Researcher: This site on LptE, the LPS assembly lipoprotein, is mostly β-strand, with hydrophobic side chains scattered among polar ones and charges on a neighbouring helix. How does a 68-residue minibinder cover the greasy parts while satisfying the polar groups it shields from water?

The target sequence: MKRLLVATLALGALTGLAGCSNVRPLYGSVALPGGAAPVNERMRYVDVALMEGRVGQKIRNELEFGLSHGGETPKPLYRLDIRYTDNSTPVGVEKQTNIPAGYLVTLNASYALTDIATGKTLTYGNSFANAAYDATNQRFANVRAARDAENRAATVIAQDIRTKIAVFLATHGS

The starting binder: SRRRELRRYARMLARFKRRFERAGSFADGERVQREVVRENKQFAFLPLTPEMLRELERLAREYEEAQQ

Backbone model:
């Protein structure tokens, strides 16, 4: 809680100055030396590179929405590359039958933010998320449950990466 | 008890999230990933109900927030 509040407070302190609502306040900007653009505006210049697979597309879609709010995007200044692994671990396995009660899905993502003009890596980081689903004797129900768990984990990954990019931009103005 | 073991599992997952996110190199990150896979096996035979599986996800998130 406190560490997430610190990262959220970097963004939330800016929003807290503007009010208590969940709308984007005027104070969502970061005052930087030389009158740098607000963090929210600079995040619109991040291009999220194509990602492989259904889970990758979910992460990318969530990130693109969080970075740009679906509006027209300017010519990008930064590229965000993300790689991930998707692992599923059986849990609650009955010893006599070897039948699991469910699965724990783990997503591990690594990202790098690159300045497009120079090709320089500005920052990199990692994000990790879990989601669990029940195993049943109905195969199609298990497929849907697994997909839902992957989507929940992917949403957490996207939110984490967005926050880390926002913190980076807030502390490394240009 | 099962509930104590569930909390232990959730704390382990939260600690691995912190370690993975603080890894200083790709090699360190990959090492943490391998450790997570091995440690998950310790809990494979923990008798869990569907309710406890959903609780595991919630508890891990709570401990992640408390560690940050």
């Amino acid at each position: 809680m406190k560490r997430l509040l610190v990262a959220t407070l970097a963004l939330g302190a800016l929003t807290g100055l503007a009010g208590c609502s969940n709308v984007r306040p005027l104070y969502g900007s970061v005052a930087l030396p030389g009158g740098a653009a607000p963090v929210n505006e600079r995040m619109r210049y991040v291009d999220v590179a194509l990602m492989e697979g259904r889970v990758g597309q979910k992460i990318r879609n969530e990130l693109e929405f969080g970075l740009s709010h679906g509006g027209e995007t300017p010519k990008p200044l930064y590229r965000l590359d993300i790689r991930y692994t998707d692992n599923s671990t059986p849990v609650g396995v009955e010893k006599q039958t070897n039948i699991p009660a469910g699965y724990l899905v783990t997503l591990n993502a690594s990202y790098a933010l690159t300045d497009i003009a120079t090709g320089k890596t500005l920052t990199y980081g990692n994000s990790f998320a879990n989601a669990a689903y029940d195993a049943t004797n109905q195969r199609f129900a298990n497929v849907r449950a697994a997909r839902d768990a992957e989507n929940r984990a992917a949403t957490v990954i996207a939110q984490d990466i967005r926050t880390k990019i926002a913190v980076f931009l807030a502390t490394h103005g240009s | 008890s099962r509930r104590r073991e569930l909390r232990r599992y959730a704390r382990m997952l939260a600690r691995f999230k912190r370690r993975f996110e603080r890894a200083g190199s790709f090699a360190d990150g990959e090492r943490v990933q391998r450790e997570v896979v091995r440690e998950n096996k310790q809990f494979a035979f923990l008798p869990l109900t569907p309710e406890m599986l959903r609780e595991l996800e919630r508890l891990a998130r709570e401990y992640e927030e408390a560690q940050q």

Modeller: Each mutant is compared with the template, the best design so far. All structures and binding changes here are computed, with no laboratory measurement behind them.

Researcher: The binder's loop residue Phe45 rests against target Val93 and Lys95. What happens to binding with F45H?

Modeller: Predicted binding decreases sharply, and the mutant has no reliable placement. The smaller, more polar ring probably covers those side chains less well.

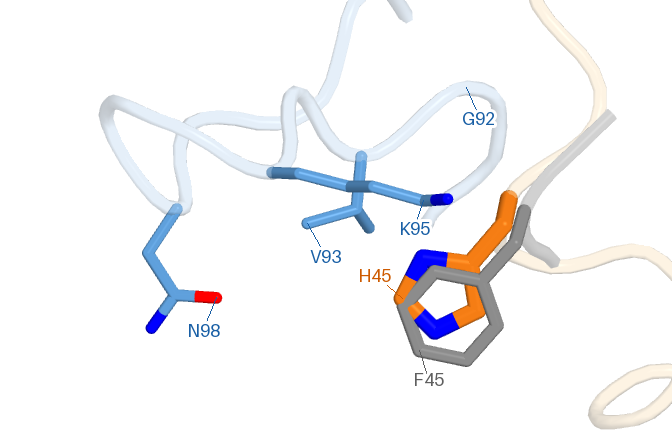
F45H near target Val93 and Lys95, with the old side chain gray, the new one orange and target residues blue. Here and below, any dashes link polar atoms that lie close in one sampled model; the text goes by what most predictions agree on, which may be fewer bonds.

Researcher: Leu13, in the binder's first helix, contacts target Leu104 and Asn130. Describe the change in predicted affinity from L13Y.

Modeller: Predicted affinity falls steeply, leaving the bound arrangement uncertain. Tyrosine may be too bulky for the space leucine fills.

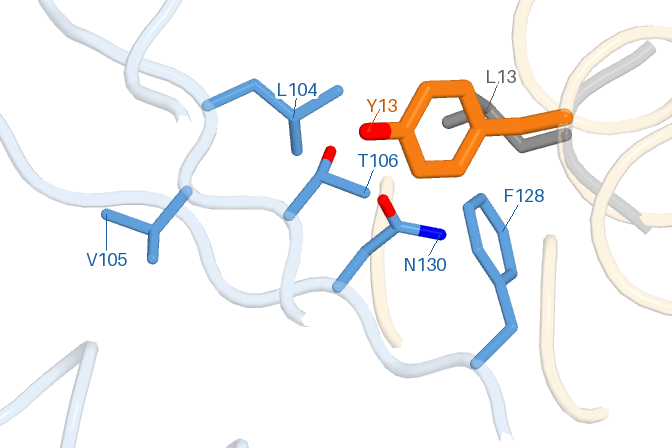
L13Y, overlaid on the template's pose, near target Leu104, Phe128 and Asn130.

Researcher: Leu53, in the binder's third helix, touches target Val91 and Ala132. Is L53I neutral?

Modeller: No, it is predicted to be very detrimental, and no trustworthy complex emerges. Isoleucine is similarly hydrophobic, so its branching nearer the backbone is the likely problem.

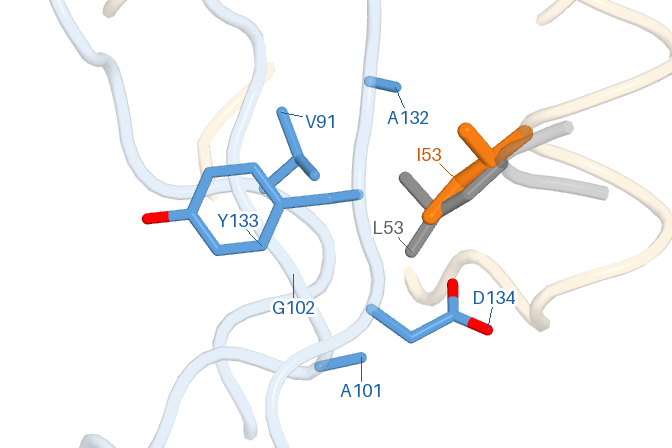
L53I near target Val91, Ala101 and Ala132.

Researcher: Phe43, in the binder's second helix, grazes target Gly92, while Gln67 in the third has no lasting contact. Does the F43Y and Q67H mutant gain or lose affinity?

Modeller: It loses predicted affinity and cannot be placed with confidence. Those sparse contacts don't explain why, and neither substitution can be blamed alone.

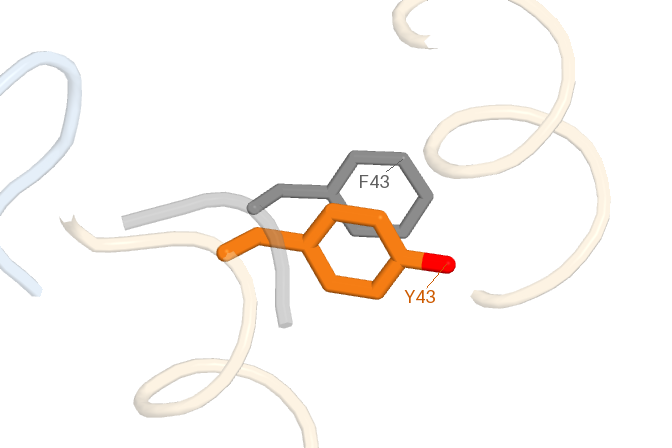
F43Y, with no target residue near enough to draw.

Researcher: Binder Val37, in the second helix, makes no consistent target contact. Does V37Q give better affinity than the template has?

Modeller: Yes, better predicted affinity, so it becomes the template. Gln37 only brushes target Asn87. A longer, polar side chain may suit this polar stretch of strand, though the contact is thin evidence.

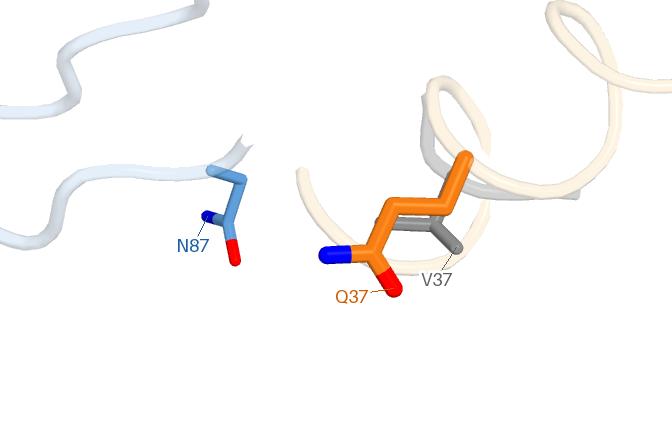
V37Q near target Asn87.

Researcher: One turn along, binder Asn40 lies against target Thr89. Does N40I undermine what the template does well?

Modeller: No, it builds on it in the prediction and is carried forward. Ile40 keeps Thr89 and adds target Leu104, plausibly extending a hydrophobic patch. Binder Tyr9 also regains contact with Leu104, while Gln37 settles against target Asn87 and hydrogen-bonds to target Thr106.

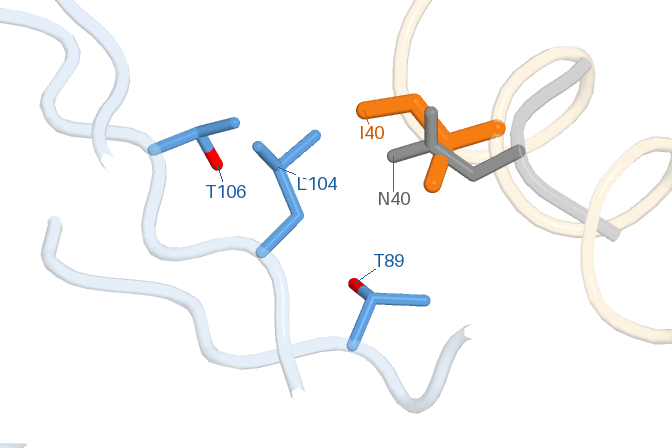
N40I near target Thr89, Leu104 and Thr106.

Researcher: Binder Phe45 still meets target Val93 and Lys95. What does F45H do to binding on this template?

Modeller: Modelled binding again decreases sharply, without a dependable pose. The loop apparently still relies on phenylalanine's packing.

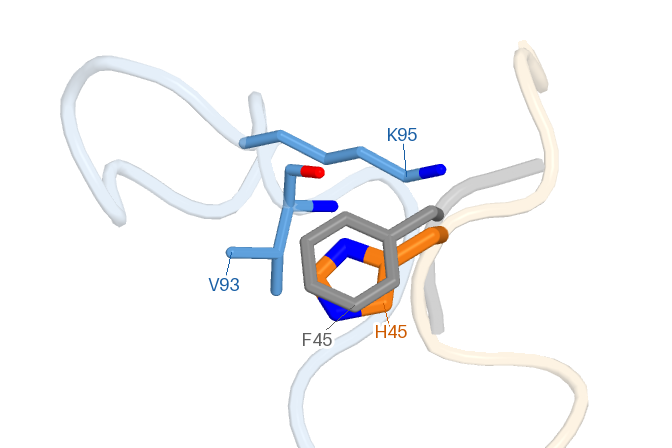
F45H beside target Val93 and Lys95.

Researcher: Lys17, in the binder's first helix, lies against target Phe128, hydrogen-bonds to its backbone and forms a salt bridge with target Asp160. How does K17G change affinity?

Modeller: Predicted affinity falls. Gly17 scarcely reaches Phe128, and contacts shift elsewhere, with binder Ile40 leaving target Leu104. Losing lysine's polar bonds probably matters, and glycine may also loosen the helix.

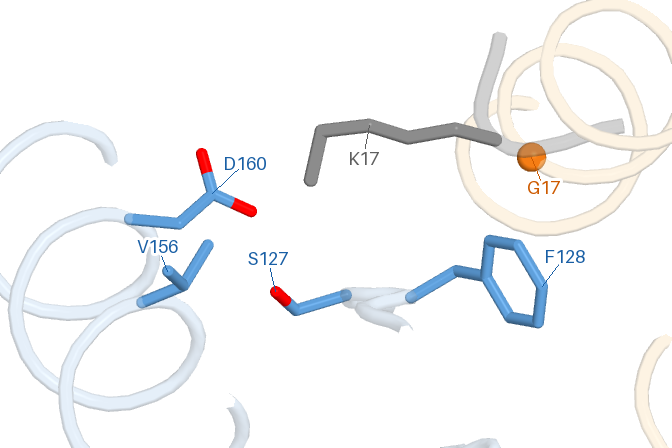
K17G near target Phe128 and Asp160.

Researcher: Nearby, binder Glu21 touches target Ser127, bonds to the Phe128 backbone and pairs with target Lys164, but sits near the like charge of Asp160. Is E21Q together with K17Y neutral?

Modeller: No, the pair is computed to be strongly detrimental, with no convincing docking. Removing both salt bridges could explain that, as could tyrosine's bulk, but the two substitutions' effects cannot be separated.

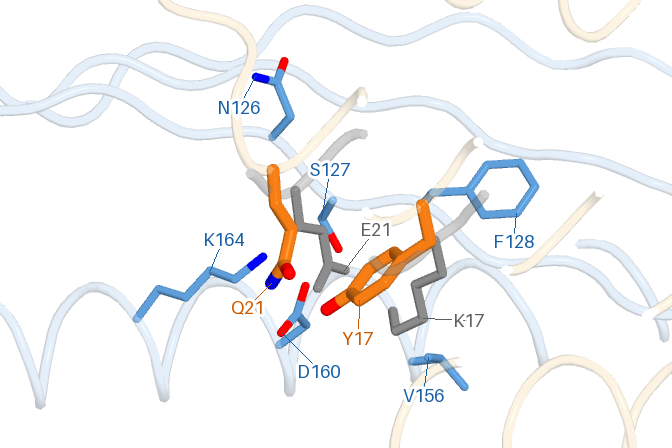
K17Y and E21Q near target Phe128, Asp160 and Lys164.

Researcher: Tyr9, in the binder's first helix, covers target Val91 and Leu104. Its loop residue Ala44 hydrogen-bonds, backbone to backbone, with target Gly92 and Val93. Tell me whether Y9F with A44R gains or loses affinity.

Modeller: It gains predicted affinity, and both substitutions join the template. Phe9 keeps the same partners. Arg44 retains the backbone bonds, leans on Val93 and hydrogen-bonds to target Asn98. Binder Leu48 adds target Gly92, while binder Leu53 trades Val91 for target Asp134. Arginine's reach may secure the loop, but neither substitution is tested alone.

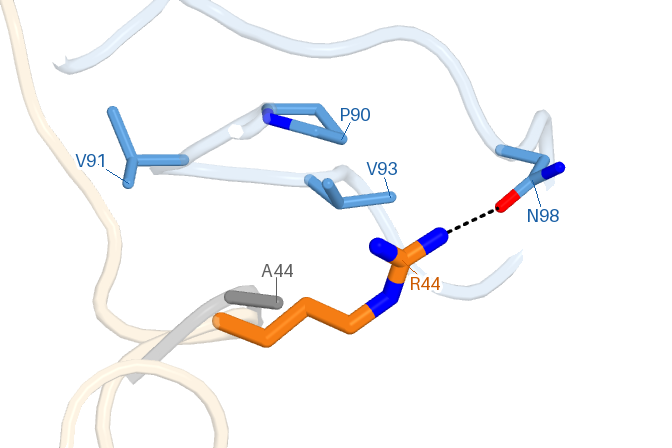
A44R near target Val93 and Asn98.

Researcher: Binder Lys17 still engages target Phe128 and Asp160. Does K17G improve on this template's affinity?

Modeller: No, predicted affinity is poorer. The hydrogen bond and salt bridge vanish again, and new contacts with target Asn126 and Arg83 apparently fail to compensate.

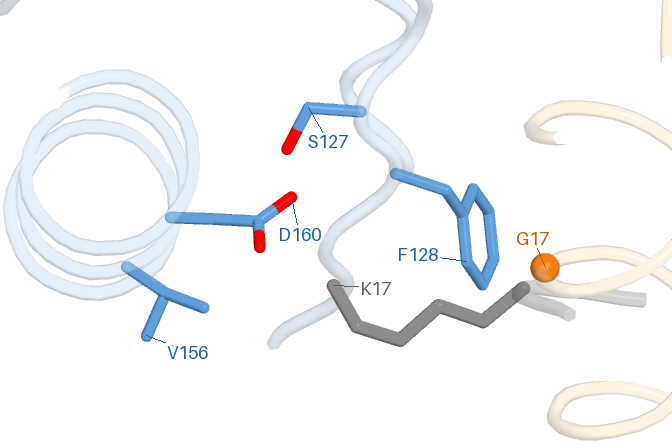
K17G beside target Ser127, Phe128, Val156 and Asp160.

Researcher: Binder Phe45, now next to Arg44, remains on target Val93 and Lys95. Does F45H undermine this template?

Modeller: No, it keeps pace in predicted binding, though the template retains Phe45. His45 holds both contacts and hydrogen-bonds to the Val93 backbone. Perhaps a better-anchored loop now tolerates histidine, although Y9F arrives together with A44R and could contribute.

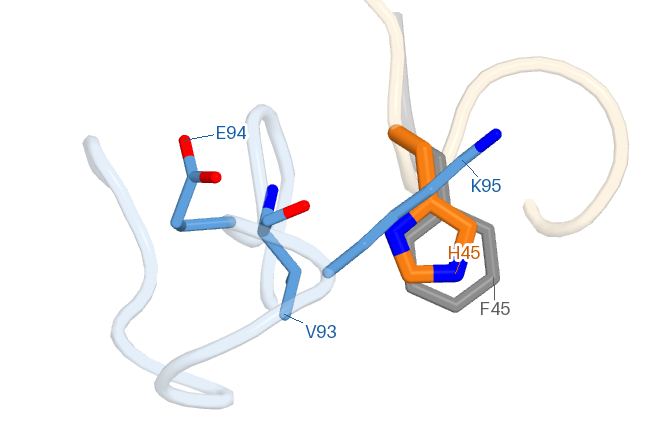
F45H near target Val93, Glu94 and Lys95.

Researcher: In the binder's third helix, Pro50 sits against target Asp134, which binder Arg54 only just reaches. What happens with P50M and R54I?

Modeller: Predicted binding decreases greatly. Met50 still touches Asp134, but Ile54 has no stable partner and binder Leu53 loses Asp134. Removing a positive charge near that acid may hurt, as may losing proline's rigidity. This mutant cannot distinguish the two.

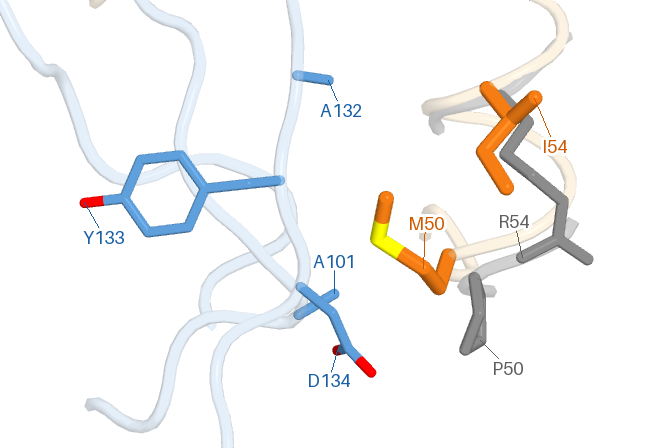
P50M and R54I near target Tyr133 and Asp134.

Researcher: Further along, binder Glu57 touches target Ala131, bonds to the backbone of target Ala132 and forms a salt bridge with target Arg152. Describe the effect of E57Q.

Modeller: Predicted affinity falls. Gln57 keeps Ala131 but hydrogen-bonds to target Asn130 instead, and the salt bridge disappears. Because the side chains are similar in size, charge is the likely difference.

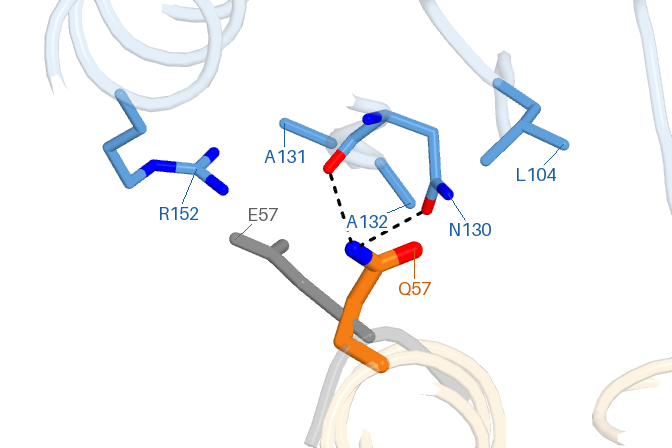
E57Q near target Asn130, Ala132 and Arg152.

Researcher: Phe20, in the binder's first helix, spans target Asn108, Ala109, Asn126, Ser127 and Phe128, and its backbone bonds to Asn126. Is F20E neutral?

Modeller: No, it is predicted to be highly detrimental. Glu20 loses Asn108, Ala109 and the backbone bond. It covers less surface, and partly burying its charge is probably costly.

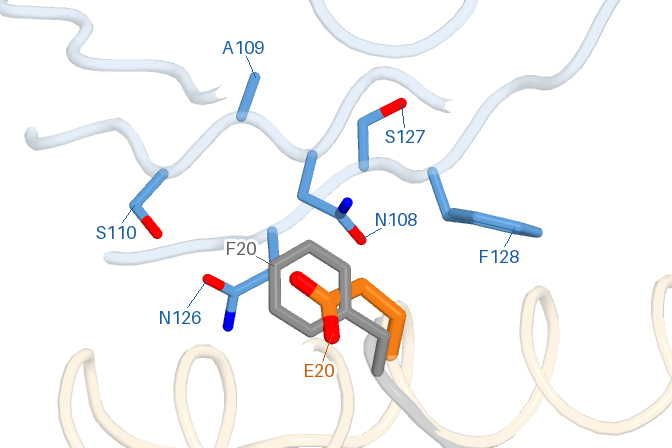
F20E near target Asn108, Asn126 and Phe128.

Researcher: Starting from the same Phe20 contacts, does F20L gain or lose affinity?

Modeller: It loses predicted affinity, though less severely. Leu20 keeps target Asn126, Phe128 and the backbone bond, but gives up the other three partners. Both mutants suggest that the ring's breadth matters.

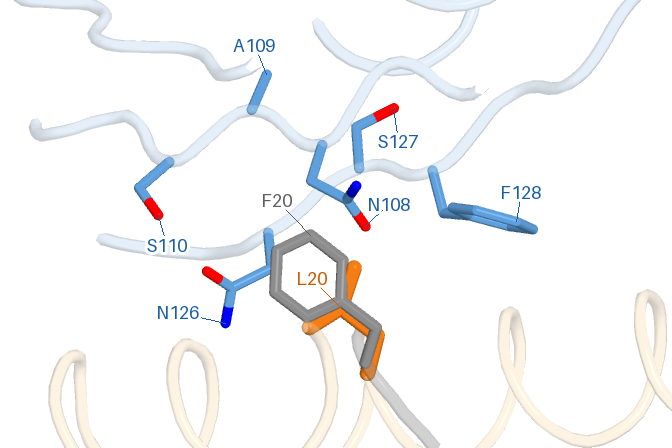
F20L near target Asn108, Asn126 and Phe128.

Researcher: Which design is best overall?

Modeller: The template carrying Y9F, V37Q, N40I and A44R. It is predicted to bind far better than the starting design, with a confidently modelled interface.

Its sequence: SRRRELRRFARMLARFKRRFERAGSFADGERVQREVQREIKQFRFLPLTPEMLRELERLAREYEEAQQ

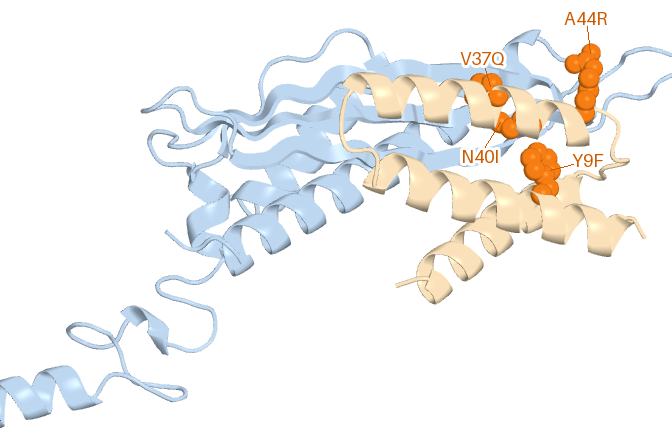
The final complex, with the target pale blue, the binder pale orange and the substituted side chains as orange spheres.

Researcher: What does this target want from a binder?

Modeller: The predictions favor hydrophobic side chains fitted to the strands: the binder's broad Phe20 across the region around target Phe128, its Phe9, Leu13 and Ile40 around target Leu104, and its Leu53 by target Ala132. They also favor complementary charges, with binder Lys17, Glu57 and possibly Glu21 facing target Asp160, Arg152 and Lys164, respectively. Polar Gln37 suits the binder's second helix, ending up hydrogen-bonded to target Thr89, while binder Arg44 and Phe45 hold the target loop around Val93.

They disfavor a smaller or charged residue at binder position 20, tyrosine at 13, isoleucine at 53, removing the paired charges, and replacing Pro50 and Arg54 together with methionine and isoleucine. Histidine at 45 is tolerated only once Phe9 and Arg44 are present, and even then it brings no predicted gain.